# Nanobody replacements at the interface with ribosomal protein bS6

The target is small ribosomal subunit protein bS6 from Bacillota: MAKITGKYEVLYIVNPTLGEESIAALVEKFKAMVEAEGTLLSIDEWGKRRLAYEINDLNEGYYVLMDMECKPEFPAELERVMKITEGVMRCLTTAVEA

The starting nanobody, numbered sequentially rather than by an antibody scheme: EVQLVESGGGLVQPGGSLRLSCAASGFTGPTAHDSWVRQAPGKGLEWIGRISYGGTLFYNPSLKSLVTISRDNSKNTLYLQMNSLRAEDTATYYCAKTVPVISPSGGLSLEYYWGQGTTVTVSS

This is the structural model for those sequences.
Amino acid sequence: MAKITGKYEVLYIVNPTLGEESIAALVEKFKAMVEAEGTLLSIDEWGKRRLAYEINDLNEGYYVLMDMECKPEFPAELERVMKITEGVMRCLTTAVEA
Amino acid sequence: EVQLVESGGGLVQPGGSLRLSCAASGFTGPTAHDSWVRQAPGKGLEWIGRISYGGTLFYNPSLKSLVTISRDNSKNTLYLQMNSLRAEDTATYYCAKTVPVISPSGGLSLEYYWGQGTTVTVSS
Repeated sequence: MAKITGKYEVLYIVNPTLGEESIAALVEKFKAMVEAEGTLLSIDEWGKRRLAYEINDLNEGYYVLMDMECKPEFPAELERVMKITEGVMRCLTTAVEA
Repeated sequence: EVQLVESGGGLVQPGGSLRLSCAASGFTGPTAHDSWVRQAPGKGLEWIGRISYGGTLFYNPSLKSLVTISRDNSKNTLYLQMNSLRAEDTATYYCAKTVPVISPSGGLSLEYYWGQGTTVTVSS
């Protein structure tokens, strides 16, 4: 089969002081983006975890991990949106290989 | 200090079953994945499968019918159940953990930790 989709994993960290409603909205926003452009294989909300280094004077972050299958260009777009979304502290996308 | 120690390897007859264990210690936060990988003599590494922090499992399709990965969080132990073993399953089996790390520069990355392996020999 031609290589038109791949498996990717995104780990992102949300500002835990936003409040539960705001965090849930961000999680749903990115989940919906993945579902619109591909297939969400899994989503794991790890919750609040201590950071090894402070980010914007915070020592905790709300961690979310998503596994997805999508076109190769989508992960860059998702990351771009995450980087400009208020409340997203960090994100990392990796390609998954068997 | 973090440590991964595999155990449960040994000599087993063809058609037999074996459960490998991987005991983890020193890890203070969640891991993204716990994984099993094997290396047969003279061969490269072969990925077996992984279990995510939330329990989602992915397997190498060629091995899916032979193996089952599970985890006991109360014991910080990862398991690999292998059934209907064949001579070609002879290998050193390694466990690995993938851990998110924020570097001093502020970047988010993944670090990989490996055990020293446990050897399984399938022979009559």

All structures and outcomes here are computed, with nothing measured in a lab.

## Design 1: H33Y, S52N, I102L

With H33Y, S52N and I102L, the binder is predicted to bind worse than the start. Originally, binder His33 and Ser52 hydrogen-bond to target Glu9 and Asp44 respectively, while binder Ile102 lies against target Leu51 and Tyr53. The variant has no reliable placement on the target, so its contacts are unknown, and the loss cannot be assigned to one replacement.

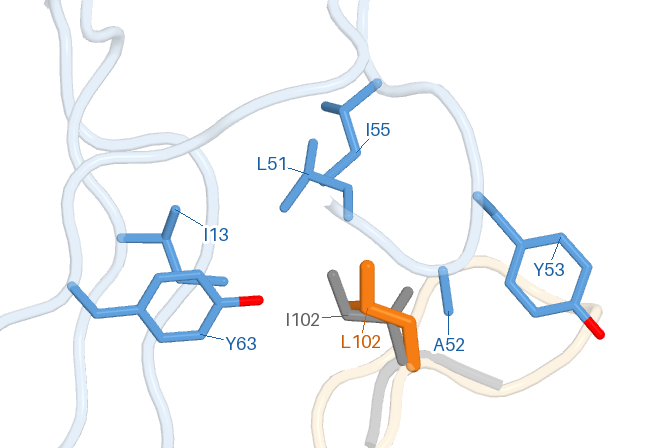
I102L near target Leu51, Tyr53 and Ile55, with the old side chain gray, the new one orange and target residues blue. Dashes in these pictures mark polar contacts in a single prediction; some don't hold up in repeat predictions, and the text doesn't count them.

## Design 2: R50K

R50K lowers predicted affinity relative to the start. Binder Arg50, in CDR2, forms salt bridges with target Glu9 and Asp67. Lysine keeps the charge, but its single amino group probably cannot span both carboxylates as arginine's broad guanidinium does. That is an inference, since the new pose is uncertain.

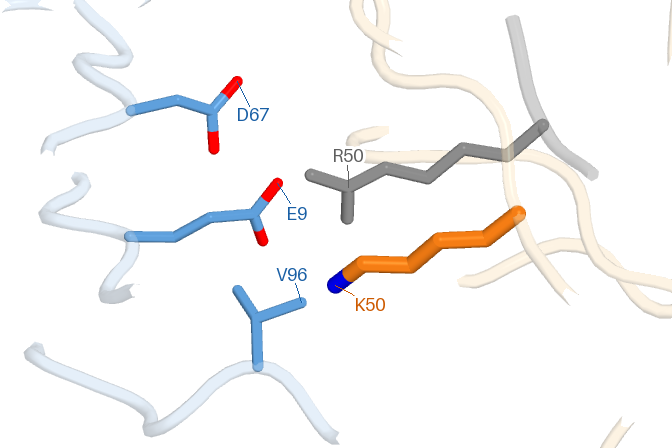
R50K with target Glu9, Asp67 and Val96.

## Design 3: P30I, Y53L, L110Y

Together, P30I, Y53L and L110Y are predicted to impair binding. In the start, binder Pro30 rests on target Trp46 and Arg49, binder Tyr53 packs against that tryptophan and hydrogen-bonds to that arginine, and binder Leu110 touches target Leu92. Reshaping two patches at once may spoil the fit, but there is no dependable pose to show how.

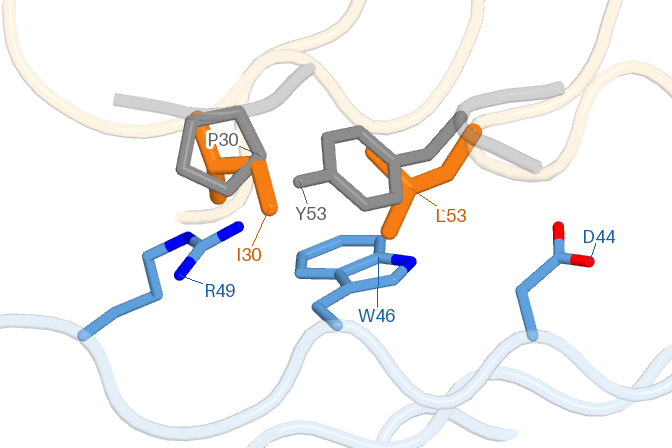
Y53L and P30I laid onto the earlier design's pose, beside target Asp44, Trp46 and Arg49.

## Design 4: L108W

The modelled interface deteriorates with L108W. Binder Leu108, in CDR3, nestles among target Leu11, Ile13, Arg90, Cys91 and Leu92, a largely hydrophobic patch on the strands. Tryptophan is also hydrophobic, but its rigid indole may be too large for this spot. Where it would settle is unresolved.

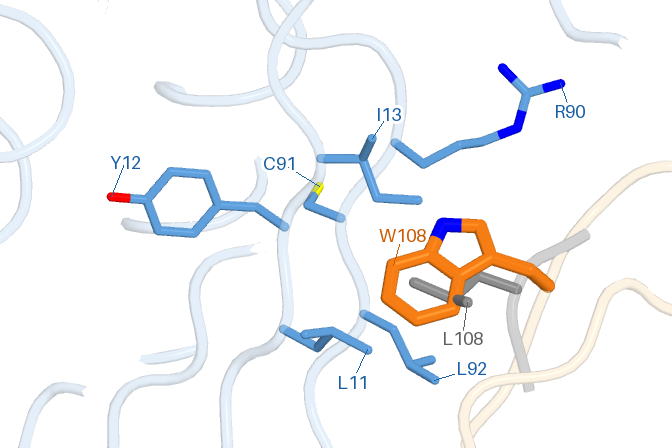
L108W among target Leu11, Ile13, Arg90, Cys91 and Leu92.

## Design 5: S52P

S52P is predicted to bind worse than the start. The hydrogen bond from binder Ser52 to target Asp44 is a likely casualty, because proline has neither a hydroxyl nor a backbone NH to donate. Its ring could also distort CDR2, though the variant's pose is too uncertain to tell.

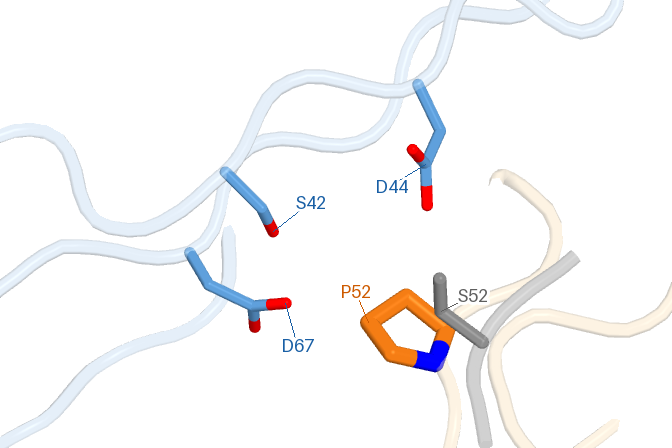
S52P beside target Ser42, Asp44 and Asp67.

## Design 6: T56L

Predicted affinity is lower with T56L. Binder Thr56 sits against target Ser42, a small polar strand residue. Leucine is longer and has no hydroxyl, so it may suit this neighbour poorly. No trustworthy contacts emerge for it.

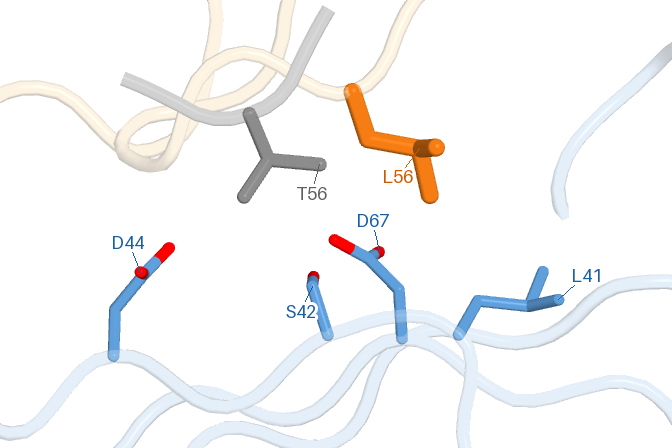
T56L near target Leu41, Ser42, Asp44 and Asp67.

## Design 7: F58L

F58L leaves predicted binding about the same. Binder Phe58 leans on target Leu41 and Asp67, whereas leucine keeps no consistent contact. Meanwhile, the binder's framework Trp47 picks up packing against target Ala98, which may compensate. The aromatic ring seems dispensable here, but with no gain the replacement is not kept.

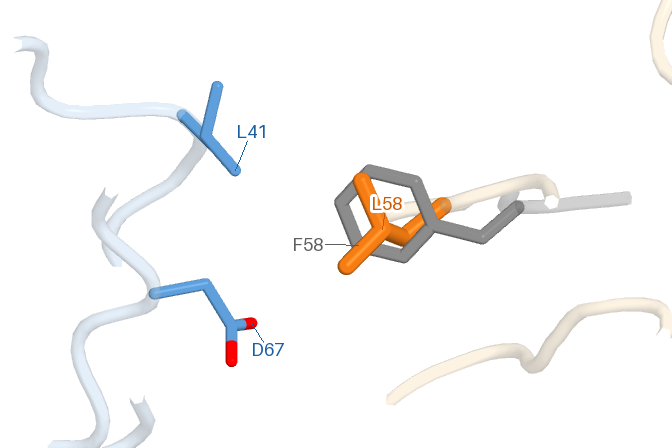
F58L beside target Leu41 and Asp67.

## Design 8: P100N

The replacement P100N is predicted to impair binding. Binder Pro100, in CDR3, fits against target Leu11, Trp46 and Tyr63. The variant cannot be placed with confidence, but a polar amide plausibly suits this hydrophobic, aromatic surface less well, and losing proline may also loosen the loop.

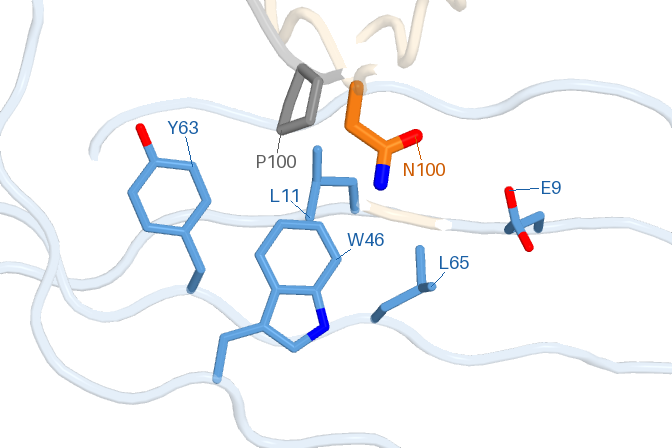
P100N laid onto the earlier design's pose, near target Leu11, Trp46 and Tyr63.

## Design 9: T56S

With T56S, the modelled interface deteriorates, and the start remains the best design so far. Serine keeps the hydroxyl of binder Thr56 but drops its methyl group, and no clear pose results. Since leucine also fares worse, the contact with target Ser42 may depend on threonine's compact, branched shape.

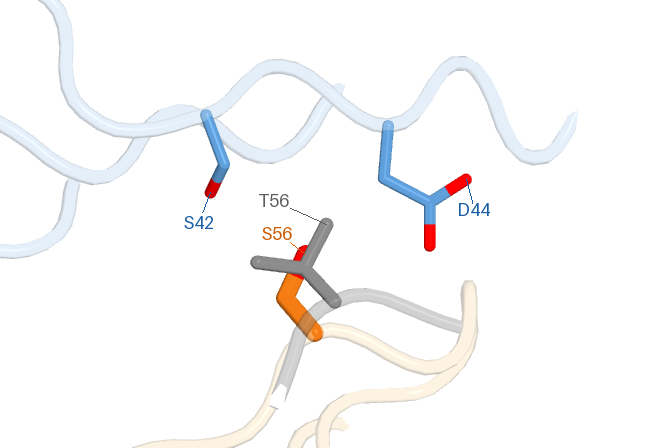
T56S next to target Ser42 and Asp44.

## Design 10: T31V

T31V is predicted to improve binding and becomes the best design so far. This CDR1 replacement swaps a hydroxyl for a methyl, and both side chains only graze target Trp46.

The contacts shift elsewhere. Binder Thr56 gains a hydrogen bond to target Ser42, binder Phe58 reaches target Lys7 and Val96, and binder Ser52 loses its hydrogen bond to target Asp44. A subtle reseating of the binder is possible, but the local contacts do not explain the gain.

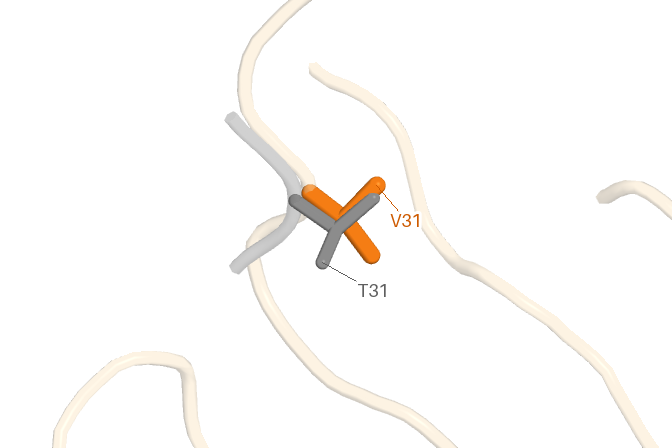
T31V, with no target residue close enough to be drawn.

## Design 11: L108V

Adding L108V to the T31V design makes predicted affinity far lower. Valine is shorter than binder Leu108 and branches nearer the backbone, so it may fall short of the patch around target Leu11, Ile13 and Leu92. Its pose is unreliable, but together with L108W the result suggests that hydrophobicity alone is not enough.

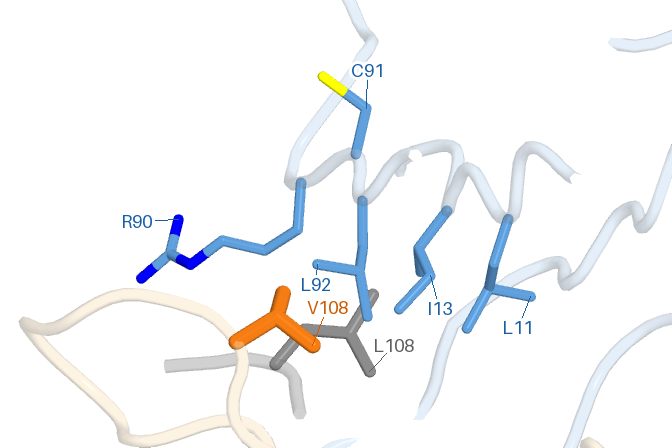
L108V facing target Leu11, Ile13, Arg90, Cys91 and Leu92.

## Design 12: A32P, H33Y, Y53L

The combination of A32P, H33Y and Y53L is predicted to bind far worse than the T31V design. Beforehand, binder Ala32 touches target Trp46 and binder His33 hydrogen-bonds to target Glu9. Binder Tyr53 lies against target Asp44 and Trp46 and hydrogen-bonds to target Arg49. No credible new pose is available. H33Y and Y53L each appear in an earlier unfavorable combination, but neither is tested alone.

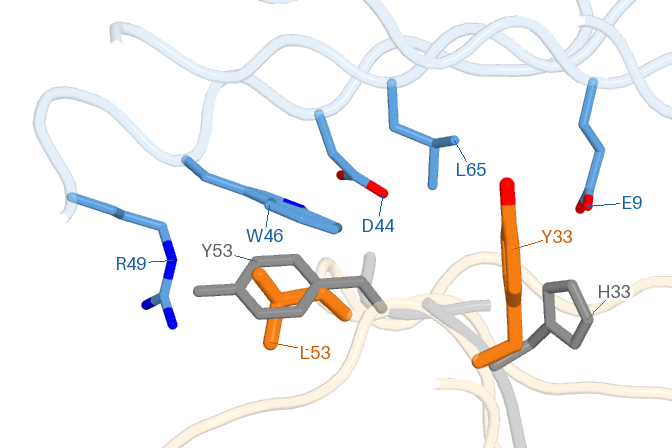
Y53L and H33Y with target Glu9, Asp44, Trp46 and Arg49.

## Design 13: S52T

Predicted affinity is far higher with S52T, which is carried forward alongside T31V. In the T31V design, binder Ser52 only brushes target Asp44 and Asp67, while threonine restores the hydrogen bond to Asp44. Its extra methyl may hold the hydroxyl in a suitable orientation.

Binder Arg50 also gains a hydrogen bond to the backbone of target Glu97. The contacts that binder Thr56 and Phe58 gained in design 10 disappear, so they seem to matter less.

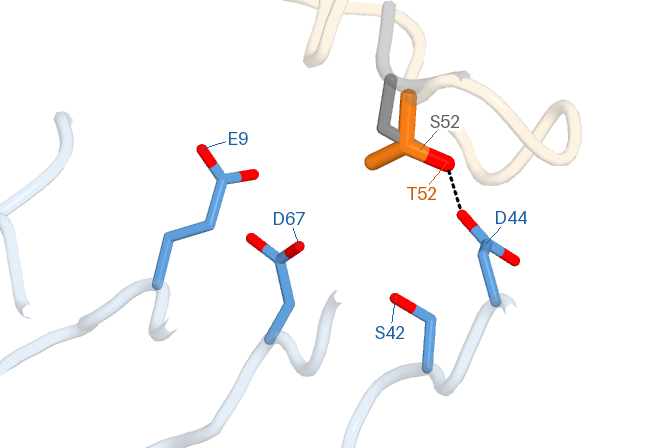
S52T among target Glu9, Ser42, Asp44 and Asp67.

## Design 14: P30S, P104A, L108I

The modelled interface deteriorates sharply when P30S, P104A and L108I are added. In the best design so far, binder Pro30 meets target Trp46 and Arg49, binder Pro104 meets target Tyr53, and binder Leu108 fills its hydrophobic patch. The variant's placement is unresolved. Losing proline rings beside aromatic residues could be responsible, as could the altered branching at binder position 108.

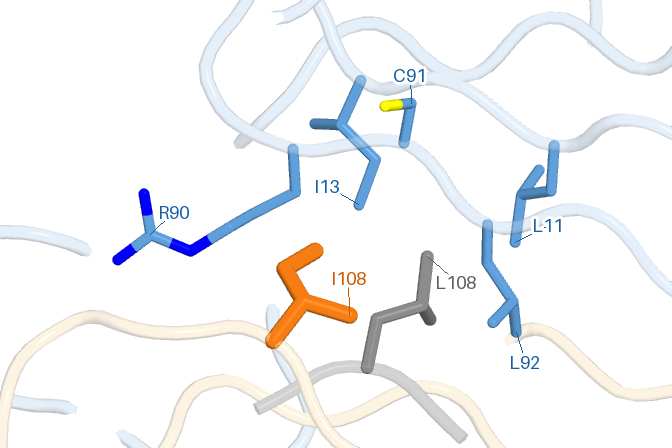
L108I surrounded by target Leu11, Ile13, Arg90, Cys91 and Leu92.

## Design 15: P30I, T52K, P100L

P30I, T52K and P100L together are predicted to impair binding severely. They remove binder Thr52, the hydrogen-bond partner of target Asp44, and two prolines that contact target Trp46. Lysine might seem a match for aspartate, but it may be too long for a site that suits threonine. Without a reliable pose or separate tests, the cause stays open.

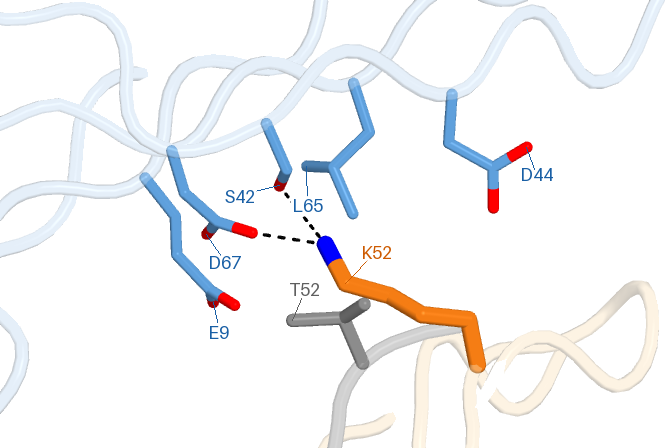
T52K near target Glu9, Ser42, Asp44, Leu65 and Asp67.

## Design 16: Y53E, G54R, T56S

With Y53E, G54R and T56S, predicted affinity is far lower. These CDR2 positions line one target strand: binder Tyr53 covers target Asp44 and Trp46, the backbone of binder Gly54 hydrogen-bonds to that aspartate, and binder Thr56 touches target Ser42. Glutamate could repel the aspartate and arginine could crowd the turn, though the new contacts cannot be established.

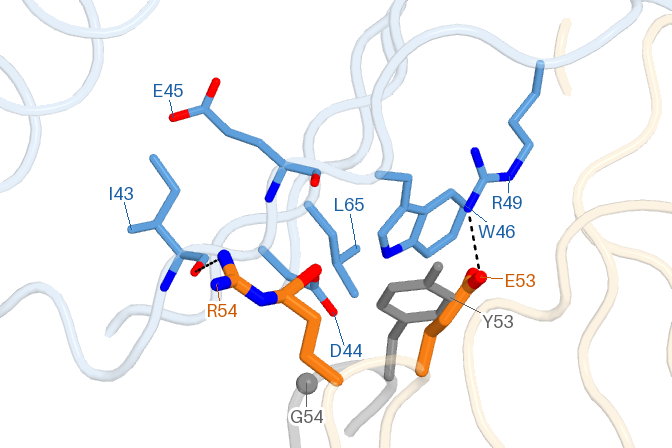
Y53E and G54R beside target Asp44, Glu45, Trp46 and Arg49.

## Design 17: A32M, Y53F, S103D

The design with A32M, Y53F and S103D is predicted to bind better, and all three replacements join T31V and S52T. Binder Ala32 touches only target Trp46, whereas methionine also reaches target Glu9, Leu11 and Leu65. Neighbouring binder His33 adds packing against target Glu9.

Binder Phe53 stays on target Trp46 but gives up tyrosine's contact with target Asp44 and hydrogen bond to target Arg49. Binder residue 103 only skims target Tyr53, whether serine or aspartate. Flexible methionine filling space over the strands is a plausible source of the gain, but no design isolates it.

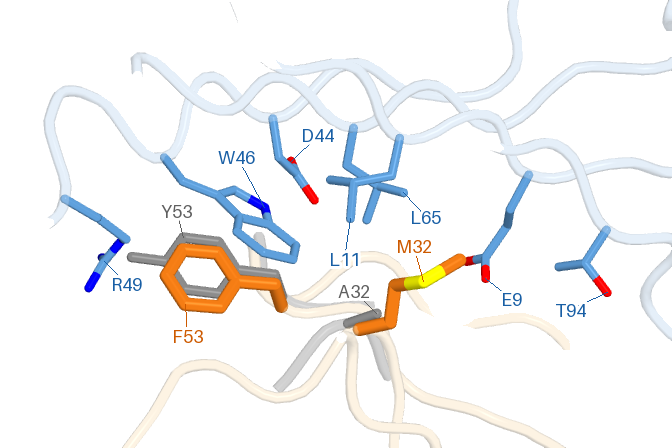
A32M and Y53F with target Glu9, Leu11, Trp46, Arg49 and Leu65.

## Design 18: G54H

G54H is predicted to bind far worse than design 17. In place of the backbone hydrogen bond from binder Gly54 to target Asp44, histidine hydrogen-bonds to target Ser42, Asp44 and Asp67 and presses against target Ser42, Asp44 and Leu65.

However, binder Arg50 loses its salt bridge with target Asp67, binder Met32 leaves target Trp46, and binder Trp47 leaves target Glu97. Binder Phe58 does gain contact with target Val96. The histidine seems to win its local contacts by displacing more valuable ones.

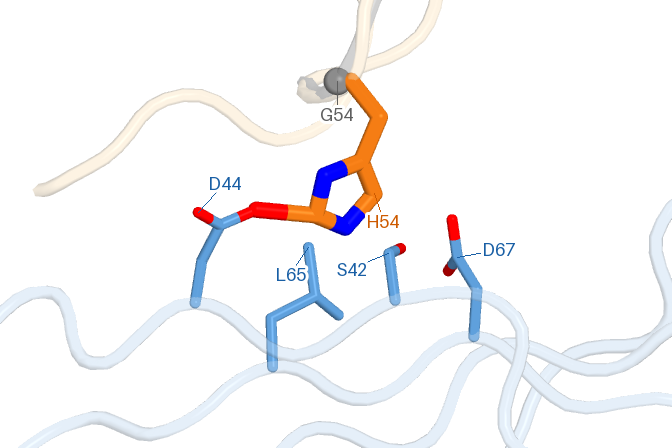
G54H with the old binder laid onto the new pose, near target Ser42, Asp44, Leu65 and Asp67.

## Design 19: P30I

On its own, P30I lowers predicted affinity relative to design 17. Isoleucine keeps the contacts of binder Pro30 with target Trp46 and Arg49 and adds target Tyr63. Binder Thr52 and Ile102 also gain packing, against target Leu65 and Ile13 respectively.

CDR2 loses contacts, though: binder Gly54 no longer hydrogen-bonds to target Asp44, and binder Phe58 leaves target Leu41. Binder Thr56 trades its packing against target Ser42 for a hydrogen bond to target Asp44. The bulkier CDR1 residue may nudge the whole binder into a less favorable seat.

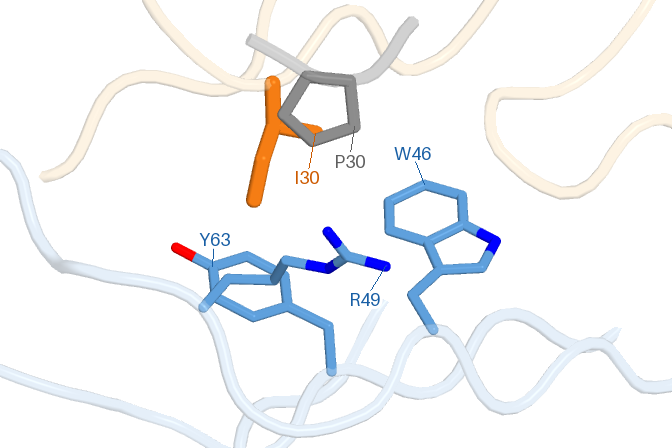
P30I against target Trp46, Arg49 and Tyr63.

## What this target wants from a binder

The best design overall is design 17, which carries T31V, A32M, S52T, Y53F and S103D. It has a confidently modelled interface and is predicted to bind far better than the start.

Its sequence: EVQLVESGGGLVQPGGSLRLSCAASGFTGPVMHDSWVRQAPGKGLEWIGRITFGGTLFYNPSLKSLVTISRDNSKNTLYLQMNSLRAEDTATYYCAKTVPVIDPSGGLSLEYYWGQGTTVTVSS

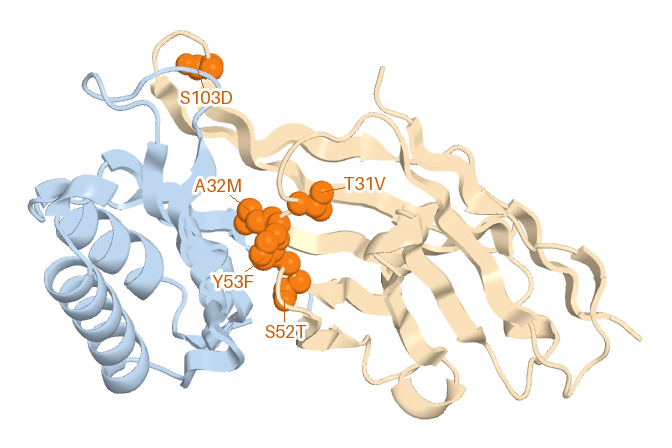
The whole final complex, with the target pale blue, the binder pale orange and side chains that differ from the start as orange spheres.

At the target's acidic strand residues, the predictions favor precisely sized polar partners. Binder Arg50 bridges target Glu9 and Asp67, and binder His33 hydrogen-bonds to the same glutamate. Binder Thr52 and the backbone of binder Gly54 engage target Asp44, with threonine also preferred at binder position 56, beside target Ser42.

On the hydrophobic surface, they favor a close match in shape. Binder Leu108 suits the patch around target Leu11, Ile13 and Leu92, while binder Pro30, Met32, Phe53 and Pro100 gather around target Trp46, although the methionine and phenylalanine are supported only as part of a combination. Binder Ile102 and Pro104 cover the target's loop residue Tyr53. Valine is favored at binder position 31 for reasons the contacts leave unclear, and binder position 58 tolerates leucine.

In the binder, the predictions argue against lysine at 50, proline at 52, histidine at 54, leucine or serine at 56, isoleucine at 30, asparagine at 100, and tryptophan or valine at 108. They also give no automatic reward for extra contacts, particularly when a larger side chain disturbs the CDR2 interactions with target Asp44 and Asp67.